A phenylalanine on a helix of the target, an SCP domain-containing protein from the spikemoss Selaginella moellendorffii, marked one end of the site addressed by a 90-residue helical minibinder. Every structure and every effect on binding described here was computed rather than measured.

Target sequence: MVDVIHSSSFSSLSSSFLDPQNAARARVGVAPLVWDDRLAAFALAWANSRRIFGACSLQHSRGPYGENIFWGSGGAGRSWNPSDAVESWMSERRWYDYGTNSCLGGRGACGHYTQVVSRFSRRVGCARVQCGRGDVFMACDYFPPGNNGQRPF

Starting binder: MSEELKDLYLYGFVRAALAAWFEGMGKWDKVKEAIRQALISAGYSEEDREEFMKMLEEFYEKVKDMEDEEEKMKEFEKMFEEWKRRRRRR

Predicted complex (target, then binder):
């Protein structure tokens, strides 16, 4: 179980989550996120619980942080990387209406995007786990939390 | 791994395992075993692990008939902070 805290891979895994999010943030003029090992530990704990109890199914931790989650079907040979999760979250930009600060397509249709680019969030920590069928669950936790009713940028 | 980081991981994992139990995704015995393994893997002493598991059973007895998940989780928060305090006094 010490291996489930992937401290030895933080440098490469963290940048794989962090860099695409910070690229998106730069495009809208908000400060970059800083990696936080405490948030990463929380994200990993949640992700491991999904692996053990939830078959990697999508479910938020309902913890005290902002949170984006991702599930990818494993099928034989398919692999999901951190950049895939970030790209999926960023794809929701198409549903975000800045003028009204709302999601066109219904509640929650753009909440992953607005969390990524939230000016309120300063720190992030993420984790990736793989289930027995090759499915992948990923979570990023943010502090301070975004999606607080105010425009993210 | 710092003691703070170990405690943060344990907090997050136990919170998540309890949420799974509340939602019927795991029987109590399996939730307990998963938590015991997390304590072992994180490298807590036998004394700290035994105390945690004892306090977890007291938590179970207190909340098993409650309906409000938020109230149950508040009881866990109290238990976890008390366990940390007892460790630091030793």
């Amino acid at each position: 179980m010490v291996d489930v805290i992937h401290s030895s891979s933080f440098s490469s895994l963290s940048s794989s989550f962090l860099d695409p999010q910070n690229a998106a943030r730069a495009r809208v003029g908000v400060a970059p996120l800083v990696w936080d090992d405490r948030l990463a530990a929380f994200a990993l704990a949640w992700a491991n619980s999904r692996r053990i109890f939830g078959a990697c199914s999508l479910q938020h931790s309902r913890g005290p942080y902002g949170e984006n989650i991702f599930w990818g079907s494993g099928g034989a040979g398919r692999s999901w990387n951190p950049s895939d999760a970030v790209e999926s979250w960023m794809s929701e930009r198409r549903w975000y209406d800045y003028g009204t600060n709302s999601c066109l397509g219904g509640r929650g249709a753009c909440g992953h995007y607005t969390q990524v680019v939230s000016r309120f969030s300063r720190r992030v920590g993420c984790a990736r786990v793989q289930c027995g069928r090759g499915d992948v669950f990923m979570a990023c936790d943010y502090f301070p939390p975004g999606n607080n009713g105010q425009r993210p940028f | 791994m710092s003691e703070e980081l170990k405690d943060l991981y344990l907090y997050g994992f136990v919170r998540a395992a309890l949420a799974a139990w509340f939602e019927g995704m795991g029987k109590w015995d399996k939730v307990k075993e998963a938590i015991r393994q997390a304590l072992i893997s994180a490298g807590y002493s036998e004394e700290d692990r035994e105390e945690f598991m004892k306090m977890l059973e007291e938590f179970y007895e207190k909340v098993k008939d409650m309906e409000d998940e938020e109230e149950k989780m508040k009881e866990f928060e109290k238990m976890f902070e008390e366990w940390k305090r007892r460790r630091r006094r030793r």

That phenylalanine, target F53, lay against A17 and A20 of the binder's first helix and V31 and A34 of its second. The rest of the first helix followed the target's helical surface, with binder F13 near target I52, binder Y9 near target L44, and binder L5 and L8 beside target R38. This design began as the current lead.

Round one made three changes in the binder's first helix: L5→Q, R15→M and A16→S. Predicted affinity decreased sharply. Before the changes, L5 had rested on target D37, R38 and A41, R15 had hydrogen-bonded to the backbone of target S61 and R62, and A16 had touched target W46. Afterward the binder had no reliable placement. Methionine cannot replace arginine's hydrogen bonds, and the other changes put polar groups where nonpolar ones had packed, so any of the three could have contributed.

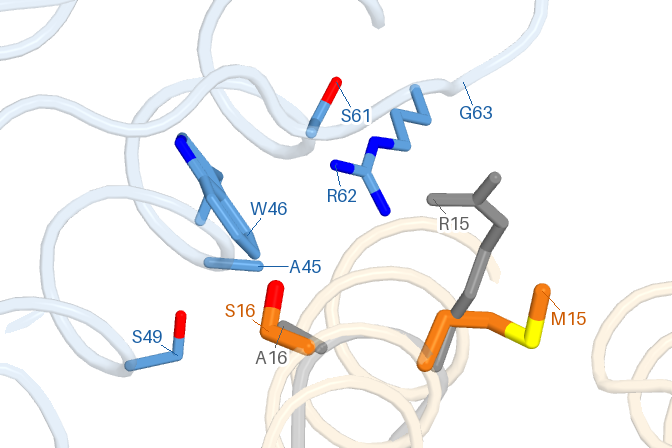
A16→S and R15→M near target W46, S61 and R62, with old side chains in gray, new ones in orange and target residues in blue. The close-ups each come from a single predicted structure, whose polar contacts are dashed; the text counts only contacts that most of the models share.

Round two tried F13→Y, also in the first helix, and it was predicted to weaken binding greatly. The phenylalanine had lain across target A45, N48, S49 and I52, whereas the tyrosine variant could not be docked with confidence. Tyrosine adds only a hydroxyl at the tip of the ring, which suggests that this spot lacked either room for the group or a partner to repay its loss of water.

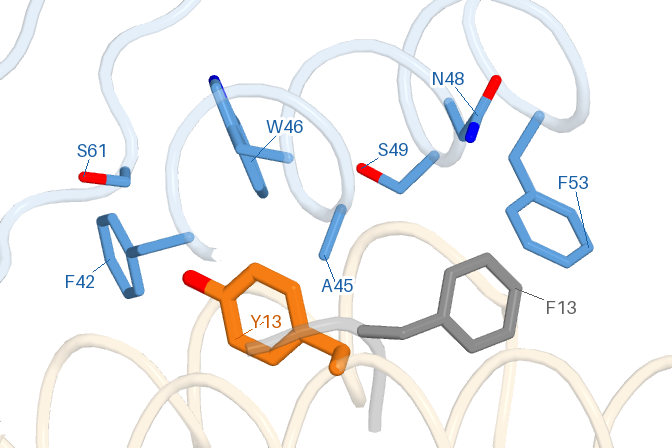
F13→Y beside target A45, N48, S49 and F53.

In round three, L8→I on the first helix came out ahead in the prediction. Leucine had touched only target R38, while isoleucine kept that contact and also reached target F42. The two side chains are isomers, but isoleucine branches closer to the backbone, and that shape probably fitted better between the arginine's nonpolar stem and the aromatic ring. This variant became the current lead.

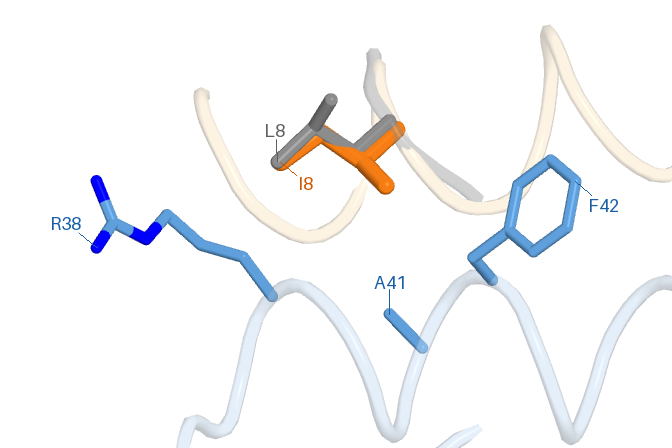
L8→I with target R38, A41 and F42.

Round four combined L5→I, Y9→E and A20→K, a set computed to be highly unfavorable. In the current lead, L5 met target D37 and R38, and A20 met target F53. Binder Y9 leaned on target V4, L44 and A45 while hydrogen-bonding to target N48. No dependable complex emerged for the variant. Replacing a well-packed ring with a carboxylate looks costly, as does crowding a lysine into an alanine's place, but the effects could not be separated.

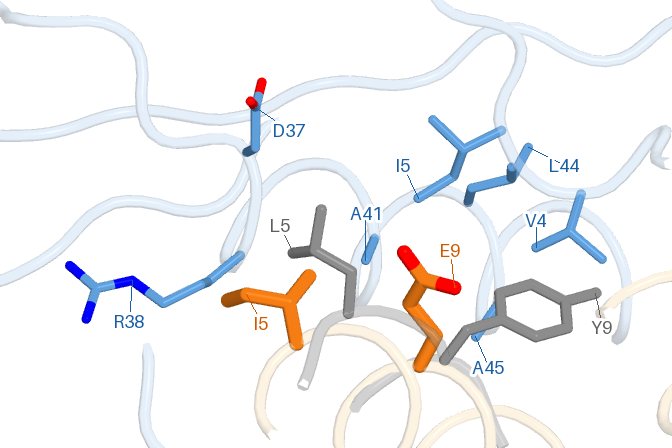
Y9→E and L5→I near target V4, D37, R38, L44 and A45.

Round five introduced R89→K in the binder's fourth helix, and predicted affinity was essentially unchanged. Neither side chain made a lasting contact with the target. Exchanging one positive residue for another away from the interface would be expected to matter little, and the current lead kept its arginine.

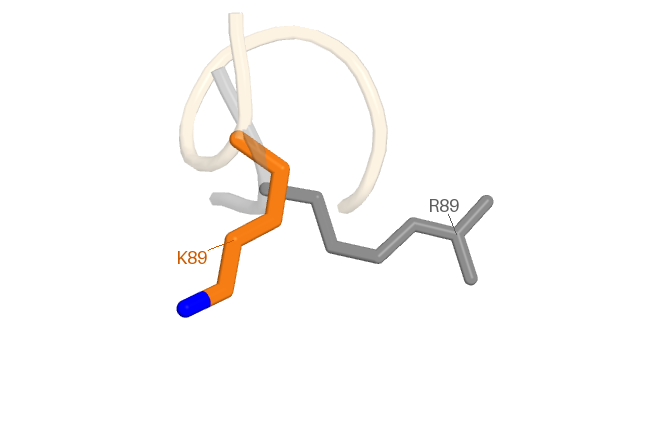
R89→K on the binder, with no target residue near enough to be drawn.

With E4→K, A17→E and V31→K, the binder of round six was predicted to bind far more weakly. E4 had lain against target R38, and both A17 and V31 against target F53, but the variant's position was uncertain. A lysine near the target arginine could be repelled, and charged groups make poor replacements for the hydrocarbon around a phenyl ring. Either problem, or both, might explain the result.

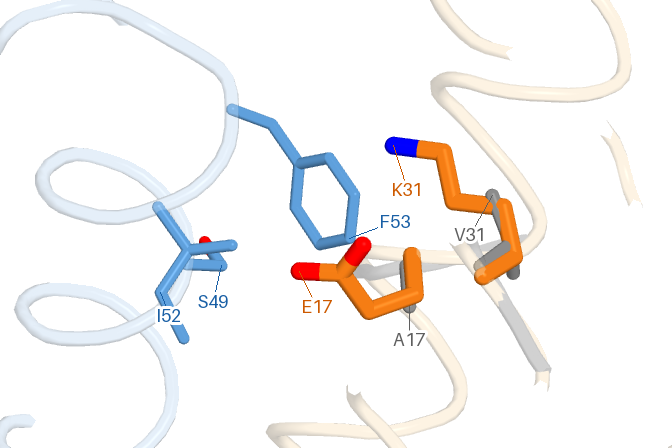
A17→E and V31→K around target S49, I52 and F53.

Round seven tested A16→V alone, which came out far behind in the prediction. Alanine had sat against target W46, but valine touched target A41 and F42 because the binder had adopted a different pose. The likely reading is that the original arrangement had no space for two more methyl groups. A small residue at an interface can mark a place where the two proteins approach very closely.

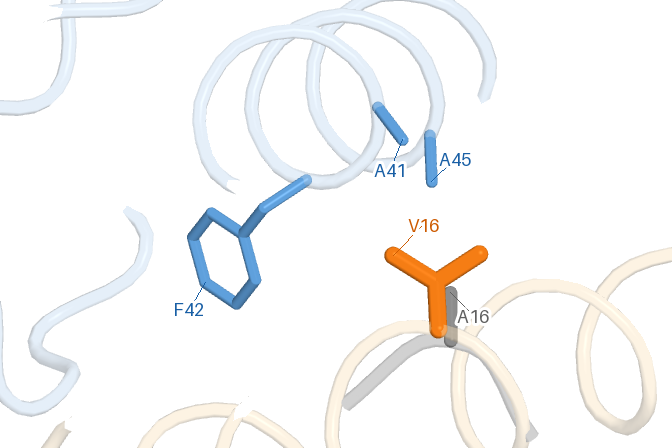
A16→V with target A41, F42 and A45.

Round eight brought together G12→W, F13→H and V31→Y, leaving predicted binding about where it had been. Glycine had only grazed target F42 and A45, whereas tryptophan settled against target F42 and the loop residue P64. Binder F13 had covered target N48, S49 and I52; histidine instead touched target A45 and N48 and hydrogen-bonded to the backbone of A45. At binder position 31, tyrosine met target F53 just as valine had. Gains and losses may have cancelled, although a combined result cannot show that. None of the three was carried forward from this round.

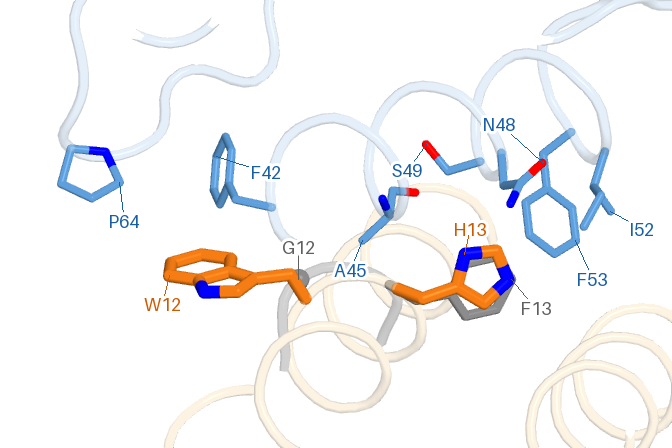
F13→H and G12→W among target F42, A45, N48, I52 and P64.

Round nine applied F13→Y to the current lead, which now carried I8, and predicted affinity again decreased steeply. The phenylalanine's contacts with target N48, S49 and I52 gave way to a complex that could not be modelled reliably. Seeing the same result in two backgrounds supported the inference that the extra hydroxyl fitted poorly here.

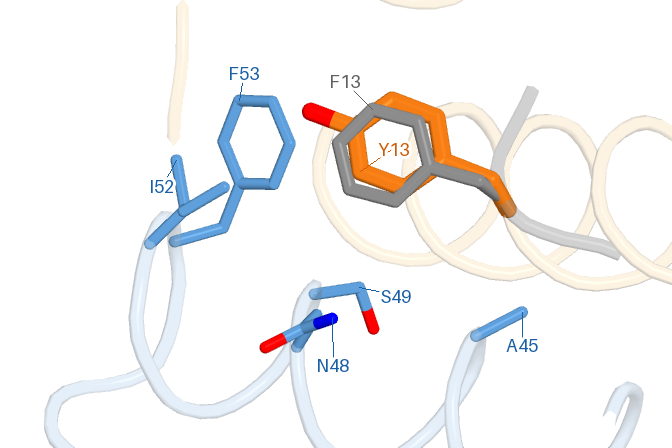
F13→Y next to target N48, S49 and I52.

The change in round ten, I8→Y, was computed to be strongly unfavorable. Isoleucine had fitted against target R38 and F42, and with tyrosine the binder found no convincing placement. An aromatic ring can pair well with arginine or phenylalanine, but only if the geometry allows. Together with the leucine comparison, this suggested a position suited to a compact, branched, nonpolar side chain.

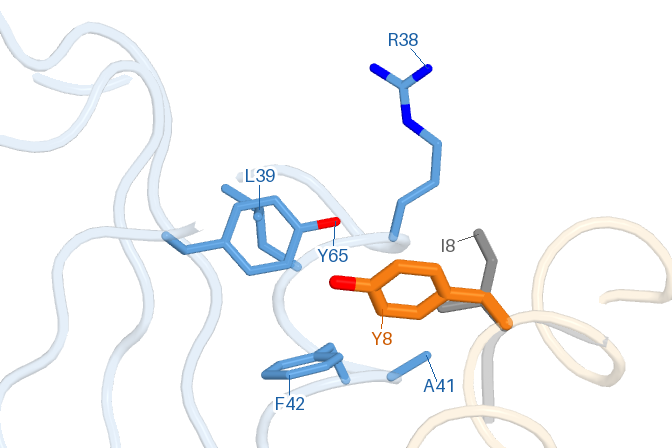
I8→Y near target R38, A41 and F42.

In round eleven, E23→L on the first helix was predicted to weaken binding. The glutamate had hydrogen-bonded to target Q59 in the starting design, though it only brushed that residue in the current lead. Leucine made no persistent contact. So faint an interaction does not fully explain the loss, but a polar side chain may simply suit this edge of the interface better.

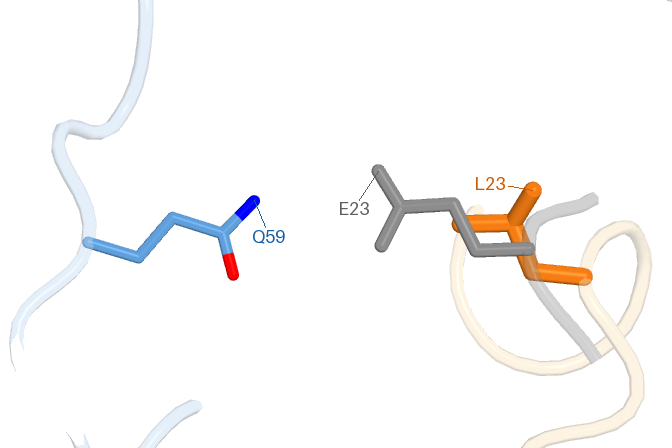
E23→L and target Q59.

Round twelve joined Y9→I, E23→T and A34→W, and the variant fell far behind in the prediction. Isoleucine could not reproduce Y9's hydrogen bond to target N48 and was unlikely to match its reach across target V4, L44 and A45. Tryptophan added much bulk where A34 had met target F53, while threonine replaced a residue only lightly touching target Q59. With no trustworthy structure for the variant, the blame could not be divided.

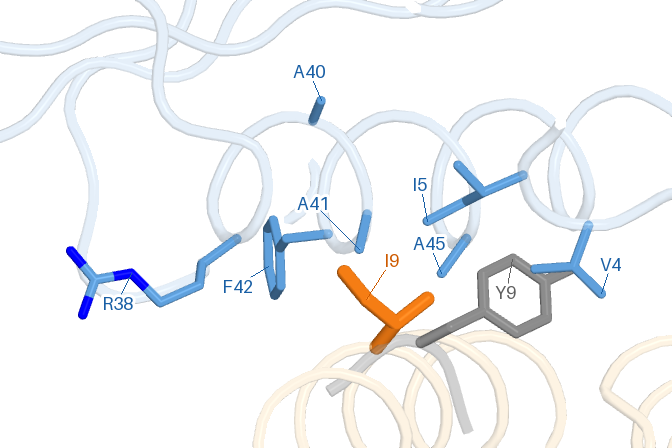
Y9→I near target V4, A41 and A45.

Round thirteen made the single change A17→M, and the binder was predicted to bind much more weakly. Alanine had pressed against target F53, and the methionine variant had no well-defined binding mode. Because methionine is nonpolar and flexible, size was the likelier problem. The glutamate tried here in round six was also larger than alanine, so charge need not have been its only drawback.

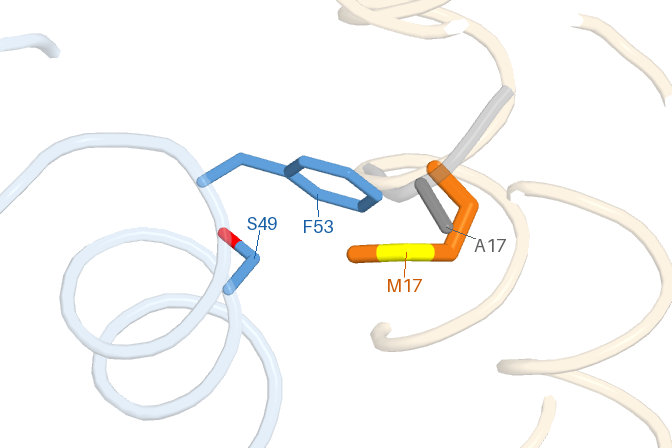
A17→M beside target S49 and F53.

Round fourteen combined L5→A and Y11→F in the first helix with K27→S in the following loop. Predicted affinity increased. Leucine had rested on target D37 and R38, while alanine only skimmed target D37 and A41. Binder positions 11 and 27 had no sustained contact before or after.

The gains appeared elsewhere: binder F13 regained contact with target A45, binder K30 hydrogen-bonded to the backbone of target I52, and binder A34 met the same isoleucine. The binder may have settled a little differently, but the local contacts do not reveal which change was responsible. All three passed into the current lead.

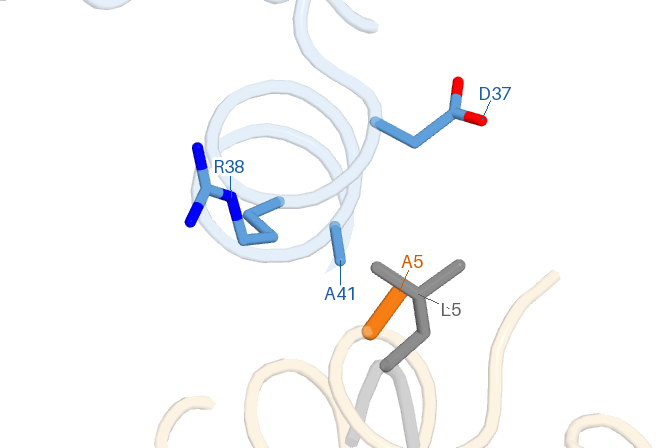
L5→A with target D37, R38 and A41.

Round fifteen tried V31→Y by itself on the second helix, and it was predicted to weaken binding severely. Tyrosine still touched target F53, but the surrounding contacts shifted. Binder A20 lost target F53, binder F13 exchanged target A45 for F53, and binder K30 lost its hydrogen bond to target I52. The larger ring probably disturbed the fit around the target phenylalanine. The same change had been part of the neutral set in round eight, so its cost was either offset there or dependent on context.

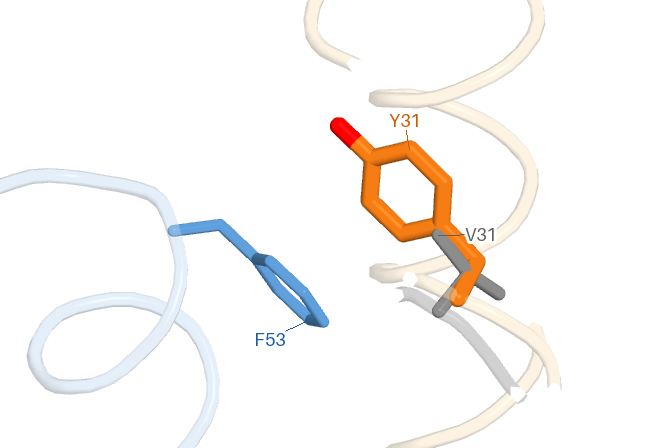
V31→Y against target F53.

Round sixteen tried G12→W by itself on the first helix, and the binder was predicted to bind more tightly. Glycine had made only glancing contact with target A45, whereas tryptophan reached target F42 and P64, as it had in round eight. The indole probably filled open space between the target's helix and loop, and replacing glycine may also have steadied the binder's helix. The change was kept.

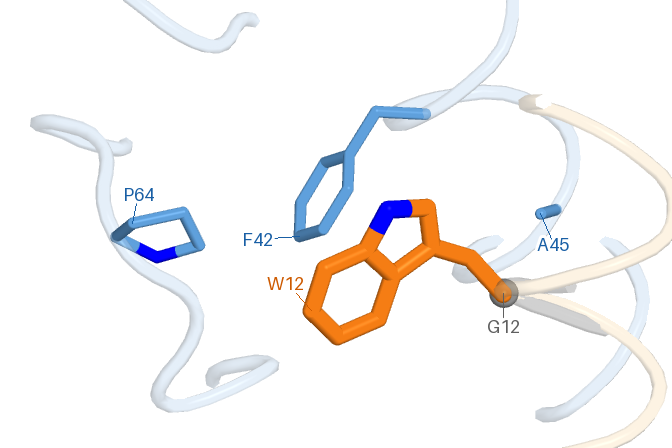
G12→W with target F42, A45 and P64.

The resulting design was the best overall and came out far ahead of the start in the prediction. It carried L5→A, L8→I, Y11→F, G12→W and K27→S.

Final binder: MSEEAKDIYLFWFVRAALAAWFEGMGSWDKVKEAIRQALISAGYSEEDREEFMKMLEEFYEKVKDMEDEEEKMKEFEKMFEEWKRRRRRR

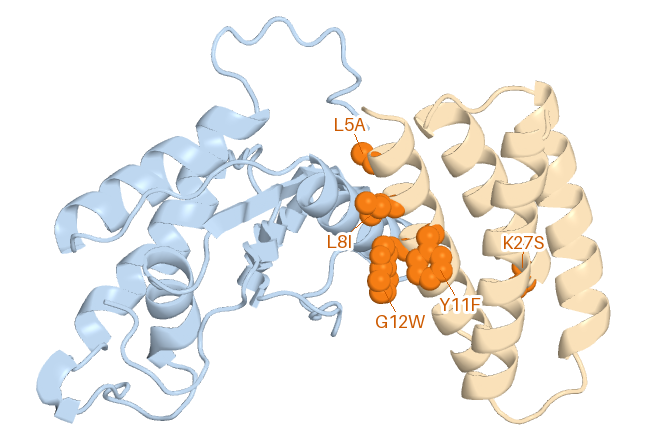
The whole final complex, with the target in pale blue, the binder in pale orange and side chains that differ from the start as orange spheres.

Against this target, the predictions favored a mostly nonpolar binder face with carefully matched side-chain sizes. On the first helix, that meant isoleucine at 8 against target R38, A41 and F42, tryptophan at 12 against target F42 and P64, and phenylalanine at 13 across target A45, N48, S49 and I52. Binder Y9 supplied packing and a hydrogen bond to target N48, although it was only ever replaced alongside other changes. Small residues completed the fit, with binder A16 against target W46 and binder A17, A20, V31 and A34 around target F53, where binder K30 added a hydrogen bond to the backbone of target I52.

The predictions disfavored extra bulk at binder positions 16, 17 and 31, tyrosine at 8 or 13, and leucine in place of E23. Combined changes also argued, less firmly, against new charges in the pocket around target F53. The one enlargement computed to be favorable on its own came at binder position 12, where a glycine had left nearby nonpolar surface on the target largely unused.